The target is the ATP synthase epsilon chain from Candidatus Pelagibacterales: MADNIHLEIVTPKQVAYSKSVDSVVVSGIEGDMEIFKDHISLITFLKPGKIIAKSGNDSDTFFSTGGTVEFSNNKLSILLDNFFDSTAFQSEELQKLKQNAEKKLNNKEISDEEVYLNNQIIEQINNLKS

The starting design is a minibinder of 94 residues: MEELLQIKIEFSPKDKVDLKALAKYFTLLFRQNFGVIVETKIEGYTLYVYLYKNEGSSREVYVEDLVSMAERDFEMIKEMLGAKDAKLTLDVLQ

Folding the sequences together gives this model.
Amino acid sequence: MADNIHLEIVTPKQVAYSKSVDSVVVSGIEGDMEIFKDHISLITFLKPGKIIAKSGNDSDTFFSTGGTVEFSNNKLSILLDNFFDSTAFQSEELQKLKQNAEKKLNNKEISDEEVYLNNQIIEQINNLKS
Amino acid sequence: MEELLQIKIEFSPKDKVDLKALAKYFTLLFRQNFGVIVETKIEGYTLYVYLYKNEGSSREVYVEDLVSMAERDFEMIKEMLGAKDAKLTLDVLQ
């Protein structure tokens, strides 16, 4: 057992990532957090943002517009509605998500919560280009 | 163990659905969002999801919310997978 925690990322389509890693950075609703071996158990929601899996000198970076995270018994289980690895950061699919968020912001009937969410989606997708 | 909802999703063989991945998705969906106990079963191209009250949890769970989540996510999944002939059946147990 050379690795520290087991990261599993699940979408309706597939188990998109299943690997032992040293740590994972997520964008939780209470702020960014990094989860290591023996972290206390938690369940929380994700904001639009990056998920970074670190292993040795390597890291894998993913993006999602939201989801949930559960950590227990050194297993990190992340449920995502959508999943983009770094090869997809320039994809037409990701740009469609941004365009959809922009369209929703033009709707006068959306709630304050929806305004916040869609602005975060746009901001975080723009940040992927940096 | 108090049964709350049975979910049945039938797919066509042509839909190329990874039912094991989908079973895990629904397990996490209901456990993480509602704290319910989840069991799944795969028979052929059909996924069964059984939701039970977690008697160790103080969290109030309303069957109507479970039904709404199942219906919403089924429509999203049907669109995502291109599985236009997929069928959802919900049995409220009470």

The site is a stretch of the target's beta strands with adjoining loops. Target Val10, Pro12 and Leu79 offer a nonpolar surface, bordered by target Glu8, Lys13, Thr68, Glu70 and Asp81. The binder lays its first helix across the strands, while its second helix meets the loop at target Pro12 and Lys13.

All structures here are computer models, and every effect on binding is predicted from them rather than measured. Each variant carries mutations in the binder and is compared with its parent, the best design up to that point.

## Variant 1: Gln32 and Met76

Per the model, serine in place of Gln32 and isoleucine in place of Met76 move binding downward. Gln32 hydrogen-bonds to target Thr68 and rests against target Glu70, whereas the shorter serine merely touches Thr68. Position 76 loses a marginal contact with target Pro12. Lost reach at position 32 is a plausible cause, though either mutation could be responsible.

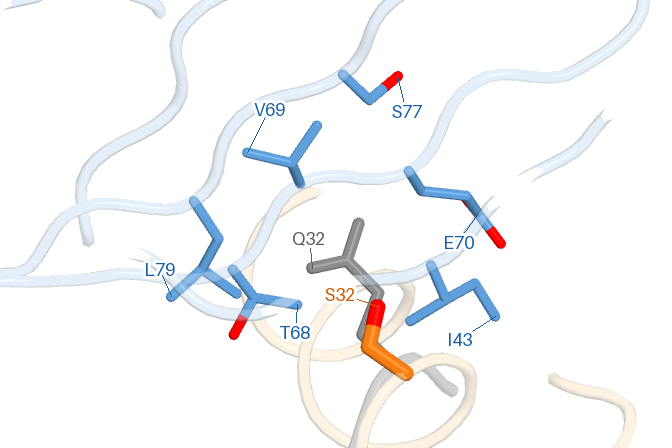
Serine in place of Gln32 near target Thr68 and Glu70, with the old side chain gray, the new one orange and target residues blue. Throughout, dashed lines are the polar contacts of just the one model drawn; the text follows the consensus of the predictions, so the two can differ.

## Variant 2: Asn33 and Met80

With histidine in place of Asn33 and isoleucine in place of Met80, the complex is predicted to form more readily. Histidine settles against target Phe45 and Thr68, which asparagine only grazes. Isoleucine keeps the contact with target Pro12 and adds target Lys13. Both gain packing, so neither can claim the credit alone. This variant becomes the parent.

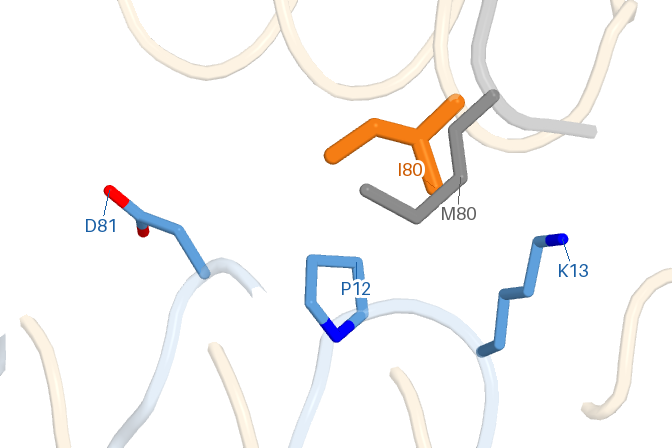
Isoleucine in place of Met80, beside target Pro12, Lys13 and Asp81.

## Variant 3: Ile77

Given tyrosine in place of Ile77, the binder is expected to bind worse. Both side chains lie against target Pro12, and binder Tyr25 and Leu81 even gain contacts. The contacts do not explain the decline, and Ile77 stays.

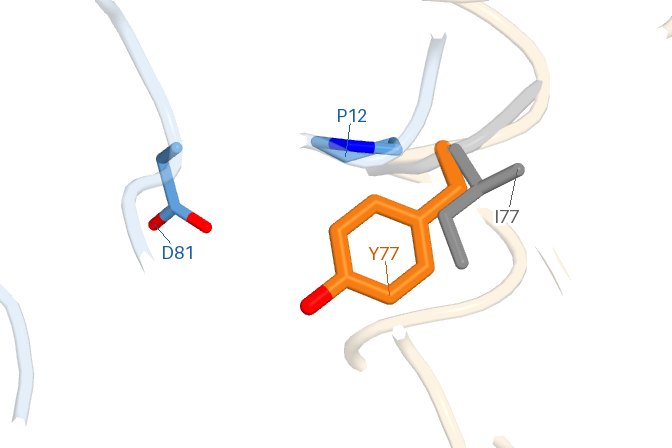
Tyrosine in place of Ile77, with target Pro12 and Asp81.

## Variant 4: Leu22 and Ile80

Methionine in place of Leu22, with leucine in place of Ile80, makes for a worse binder in the model. Position 22 nearly loses its hold on target Pro12, while position 80 still meets target Pro12 and Lys13. Looser packing around the proline may be the cost, but the changed branching at position 80 could also matter.

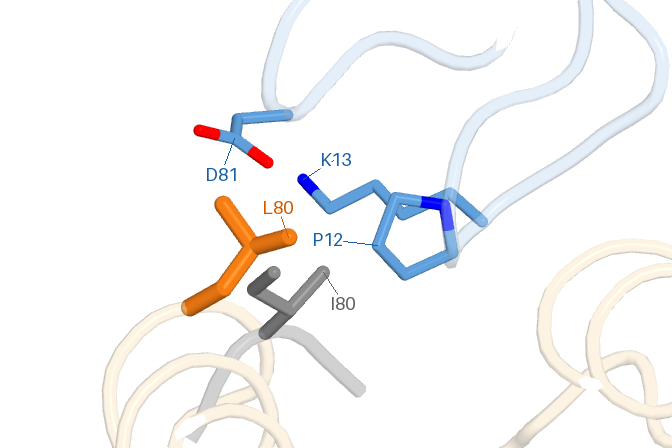
Leucine in place of Ile80, with target Pro12, Lys13 and Asp81.

## Variant 5: Ala21

Lysine in place of Ala21 sends predicted binding sharply downward. The small alanine sits against target Gln14, and with lysine the model finds no reliable arrangement of the complex. A long, charged side chain may not fit there, although there are no new contacts to confirm this.

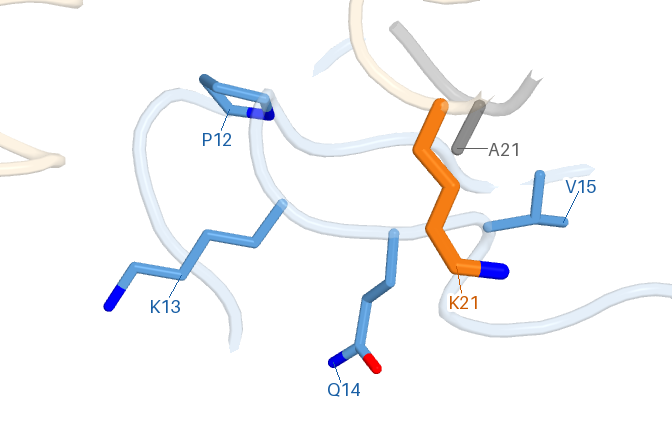
Lysine in place of Ala21, near target Pro12, Lys13, Gln14 and Val15.

## Variant 6: Tyr25

If the binder takes glutamate in place of Tyr25, the complex is expected to form far less readily. The tyrosine covers target Thr11, Pro12 and Leu79, and the variant cannot be placed with confidence. Glutamate probably does double harm, removing a broad ring and bringing a charge to a largely nonpolar patch.

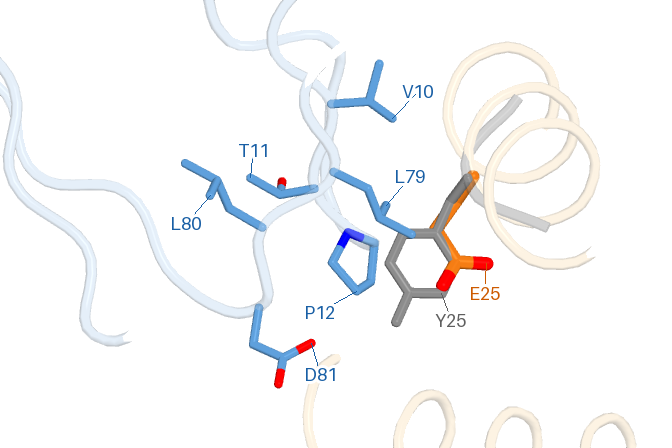
Glutamate in place of Tyr25, among target Thr11, Pro12, Leu79 and Asp81.

## Variant 7: Leu22

With phenylalanine in place of Leu22, the design is predicted to bind worse. The ring touches target Pro12 just as leucine does, and binder Tyr25 and Leu81 pick up contacts with target Val10 and Pro12, respectively. Nothing here accounts for the loss, a reminder that added contacts need not mean a better fit.

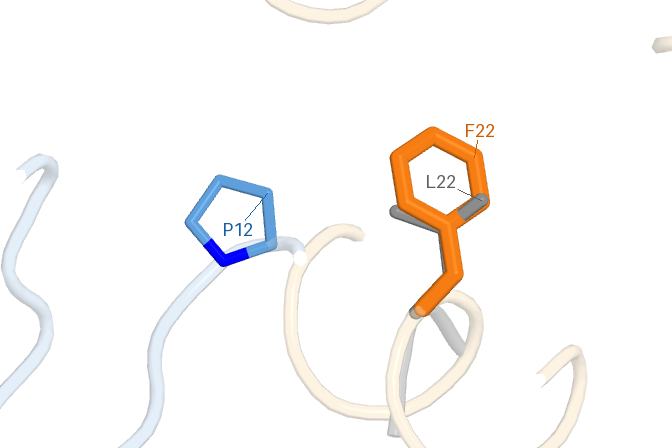
Phenylalanine in place of Leu22, beside target Pro12.

## Variant 8: Leu29 and Met76

Alanine in place of Leu29 and glutamate in place of Met76 make for a weaker predicted binder. Alanine hardly reaches target Leu79, which the leucine packs against. In this parent Met76 leans on target Asp81, so glutamate sets one negative charge near another. Either change could hurt.

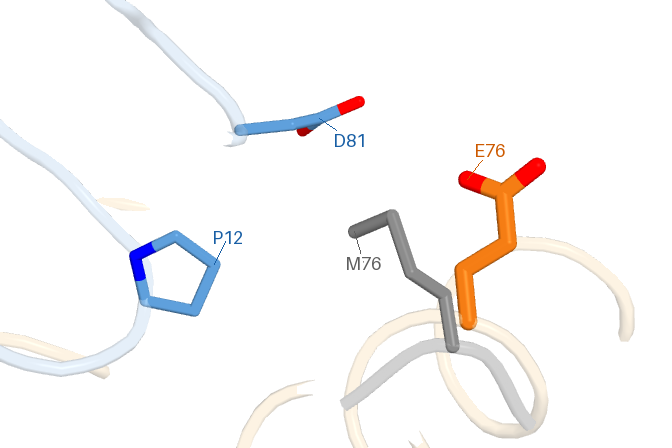
Glutamate in place of Met76, with target Pro12 and Asp81.

## Variant 9: Leu29

With alanine in place of Leu29 as the only mutation, computed binding moves downward. Contact with target Leu79 again fades, and binder His33 slips off target Thr68. Shortening this side chain is therefore costly even without glutamate at position 76, probably because it leaves nonpolar surface poorly covered.

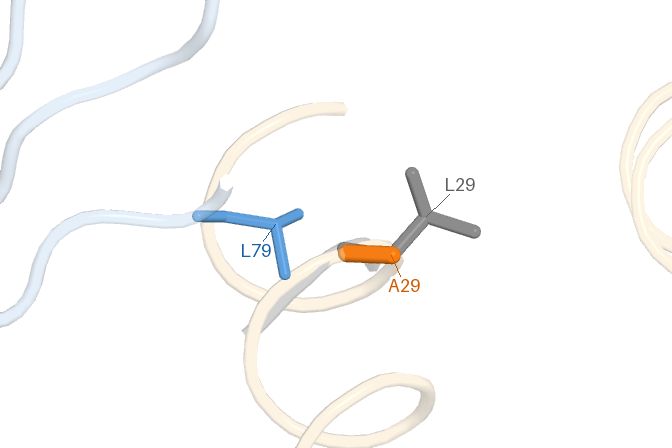
Alanine in place of Leu29, beside target Leu79.

## Variant 10: Lys24

With glutamine in place of Lys24, the modelled complex forms less readily. Lysine makes a salt bridge with target Glu8 and also lies against target Val10. Glutamine keeps the valine contact but offers the glutamate only a hydrogen bond. A neutral partner appears to be an inadequate substitute for the positive charge.

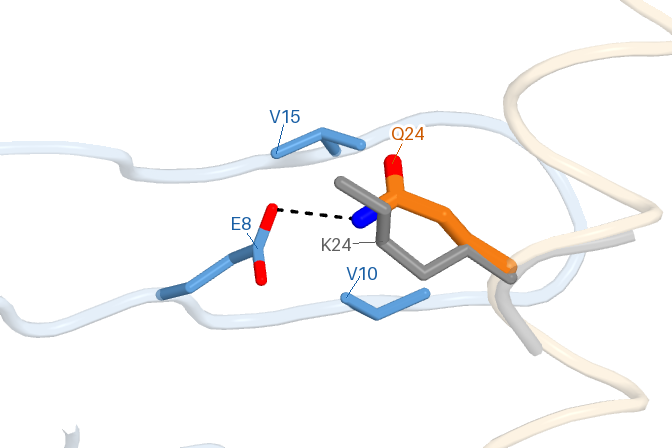
Glutamine in place of Lys24, near target Glu8, Val10 and Val15.

## Variant 11: Asp18 and Tyr25

Given threonine in place of Asp18 and histidine in place of Tyr25, the binder is predicted to bind far worse, and its position on the target becomes uncertain. Asp18 sits in a loop and only brushes target Lys13, whereas Tyr25 is central. The smaller, more polar ring is the likelier cause, though it is not tested alone.

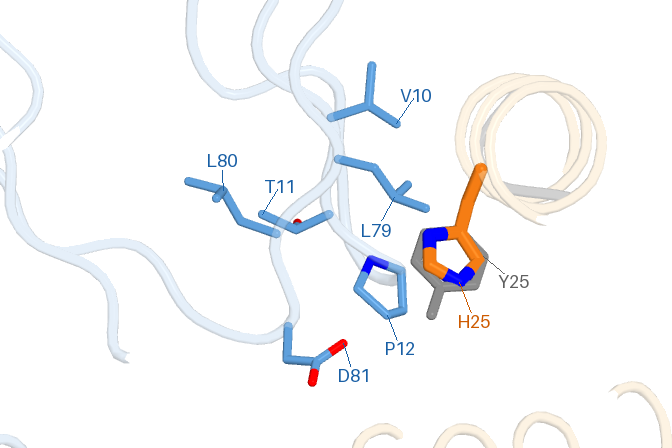
Histidine in place of Tyr25, laid onto the parent's pose near target Val10, Pro12 and Leu79.

## Variant 12: Tyr25 and Leu28

Glutamate in place of Tyr25 and tyrosine in place of Leu28 make for a far worse binder by prediction, with no dependable bound structure. In the parent, Leu28 nestles among target Val10, Ser77 and Leu79. Tyrosine might crowd that space, but glutamate at position 25 is already very damaging alone. The pair shows only that the new ring fails to rescue it.

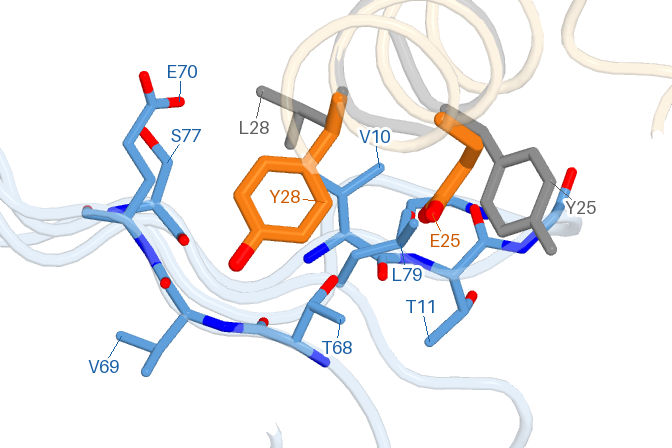
Glutamate in place of Tyr25 and tyrosine in place of Leu28, laid onto the parent's pose near target Val10, Pro12, Ser77 and Leu79.

## Variant 13: Leu28 and Arg31

Per the model, serine in place of Leu28 and leucine in place of Arg31 move binding steeply downward. No trustworthy pose emerges. Serine is presumably too small and polar to cover target Val10 and Leu79, and leucine cannot keep the arginine's salt bridge with target Glu70. The share of each is unknown.

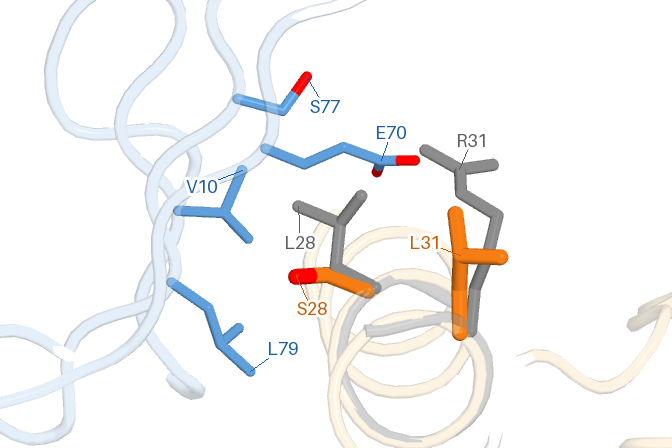
Serine in place of Leu28 and leucine in place of Arg31, laid onto the parent's pose near target Val10, Glu70, Ser77 and Leu79.

## Variant 14: Asp73

With alanine in place of Asp73, the complex is expected to form about as readily as before. This position on the second helix has no lasting contact with the target in either form. Binder Tyr25 gains a contact with target Val10 to no evident benefit, and the parent is retained.

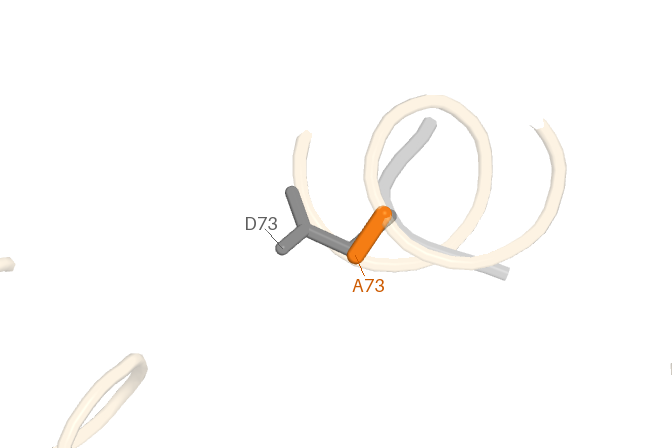
Alanine in place of Asp73, with no target residue close enough to draw.

## Variant 15: Gln32

With methionine in place of Gln32, the binder is predicted to bind better. In the parent, glutamine hydrogen-bonds to target Thr68 and the backbone of target Ser77, and touches target Glu70. Methionine gives up those bonds but packs against all three residues and target Leu79, while binder His33 loses its packing on target Thr68.

Hydrogen bonds at an interface replace bonds to water, so their net value can be small. A long, flexible, nonpolar side chain probably gains more by extending the covered patch. This variant becomes the parent.

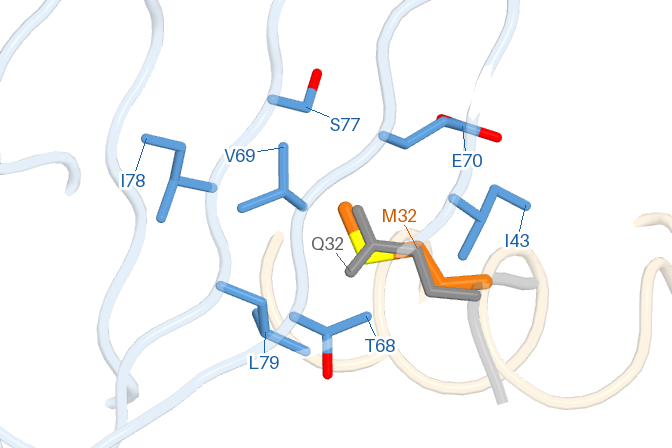
Methionine in place of Gln32, among target Thr68, Glu70, Ser77 and Leu79.

## Variant 16: Ile80

Tyrosine in place of Ile80 makes for a worse binder in the model. The ring still meets target Pro12 but drops the isoleucine's contact with target Lys13. The compact, branched side chain seems to match this loop better than a large aromatic one.

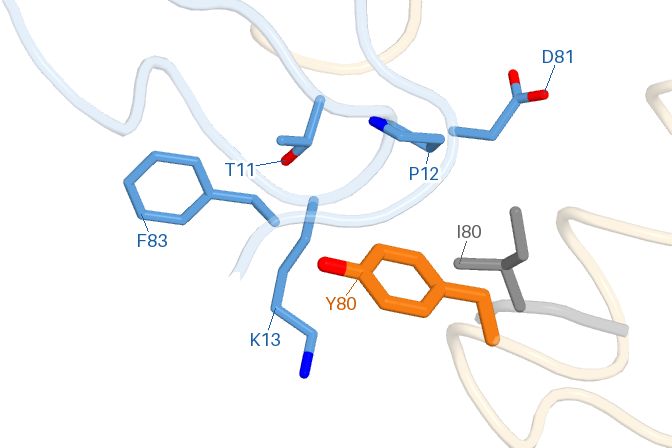
Tyrosine in place of Ile80, near target Pro12, Lys13, Asp81 and Phe83.

## Variant 17: Lys24

Methionine in place of Lys24 moves predicted binding downward. It keeps the contact with target Val10 and adds target Val15, but the salt bridge to target Glu8 is gone. Both a polar and a nonpolar replacement fall short here, which points to the charge as the useful feature.

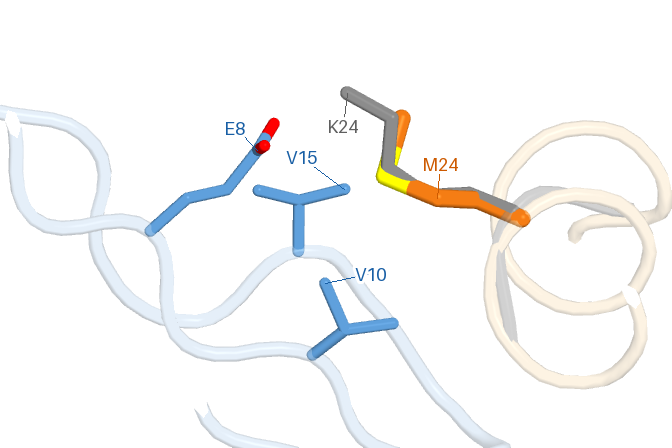
Methionine in place of Lys24, with target Glu8, Val10 and Val15.

## Variant 18: Glu2 and Gly56

With lysine in place of Glu2 and asparagine in place of Gly56, the modelled complex forms about as readily as the parent's. Both are loop positions that engage no target residue consistently, before or after, which likely explains the indifference. Neither mutation is kept.

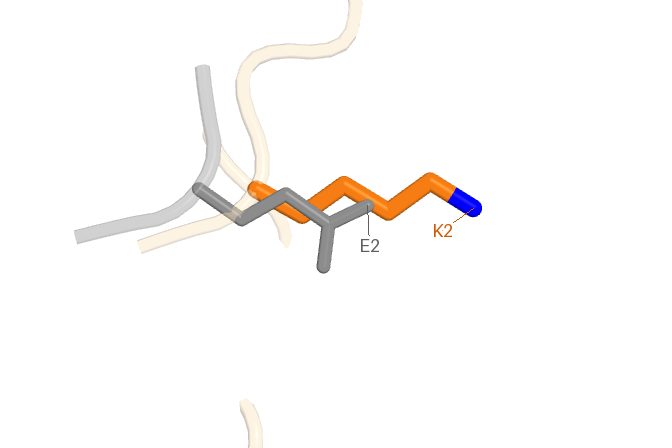
Lysine in place of Glu2, with no target residue near enough to show.

## Variant 19: Asp85

Given glutamate in place of Asp85, the binder is expected to bind about equally well. The mutation preserves the charge at a loop position where neither side chain holds on to the target. The parent stands.

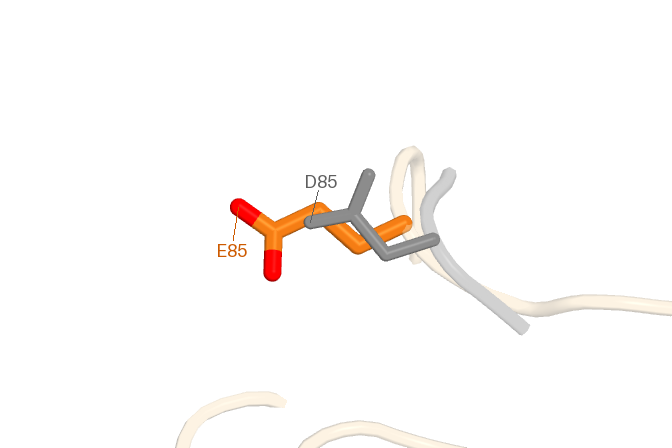
Glutamate in place of Asp85, with no target residue within drawing range.

## What the target wants

The best design overall is variant 15: MEELLQIKIEFSPKDKVDLKALAKYFTLLFRMHFGVIVETKIEGYTLYVYLYKNEGSSREVYVEDLVSMAERDFEMIKEILGAKDAKLTLDVLQ

It carries methionine in place of Gln32, histidine in place of Asn33 and isoleucine in place of Met80, and it is predicted to bind far better than the starting design.

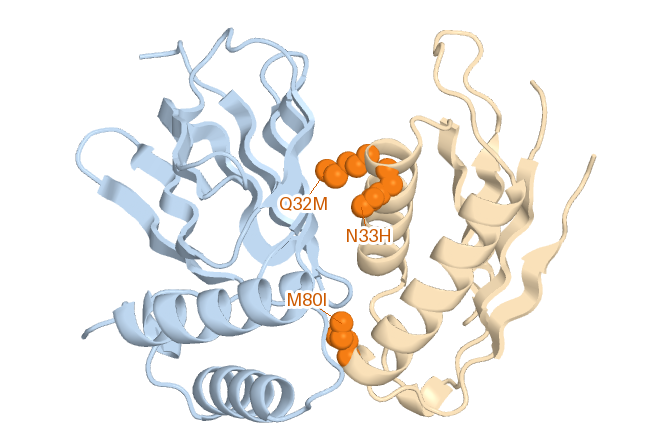
The whole final complex, with the target pale blue, the binder pale orange and the side chains that differ from the start as orange spheres.

The predictions favor a first helix that covers target Val10, Pro12 and Leu79 with substantial, mostly nonpolar side chains. Binder Tyr25 spans all three and, in the final model, hydrogen-bonds to target Asp81. Binder Leu28, Leu29 and Met32 gather around target Leu79, although Leu28 is only ever changed alongside another residue. Binder His33 extends the interface to target Phe45 and hydrogen-bonds to target Thr68.

At the rim, the predictions favor a positive charge at binder position 24, facing target Glu8. Binder Arg31 pairs similarly with target Glu70, on less direct evidence. Around target Pro12, the preferred binder residues are the aliphatic Leu22, Ile77 and Ile80, and the aromatic replacement tried at each lowers predicted binding.

The other changes to avoid are lysine at binder position 21, where small alanine serves, an acid at position 25, shortened leucines in the central patch, and a neutral residue at position 24. The mutations tried away from the interface leave predicted binding about where it is. The gains accompany added packing at the edges of the nonpolar patch, with its center and both salt bridges left intact.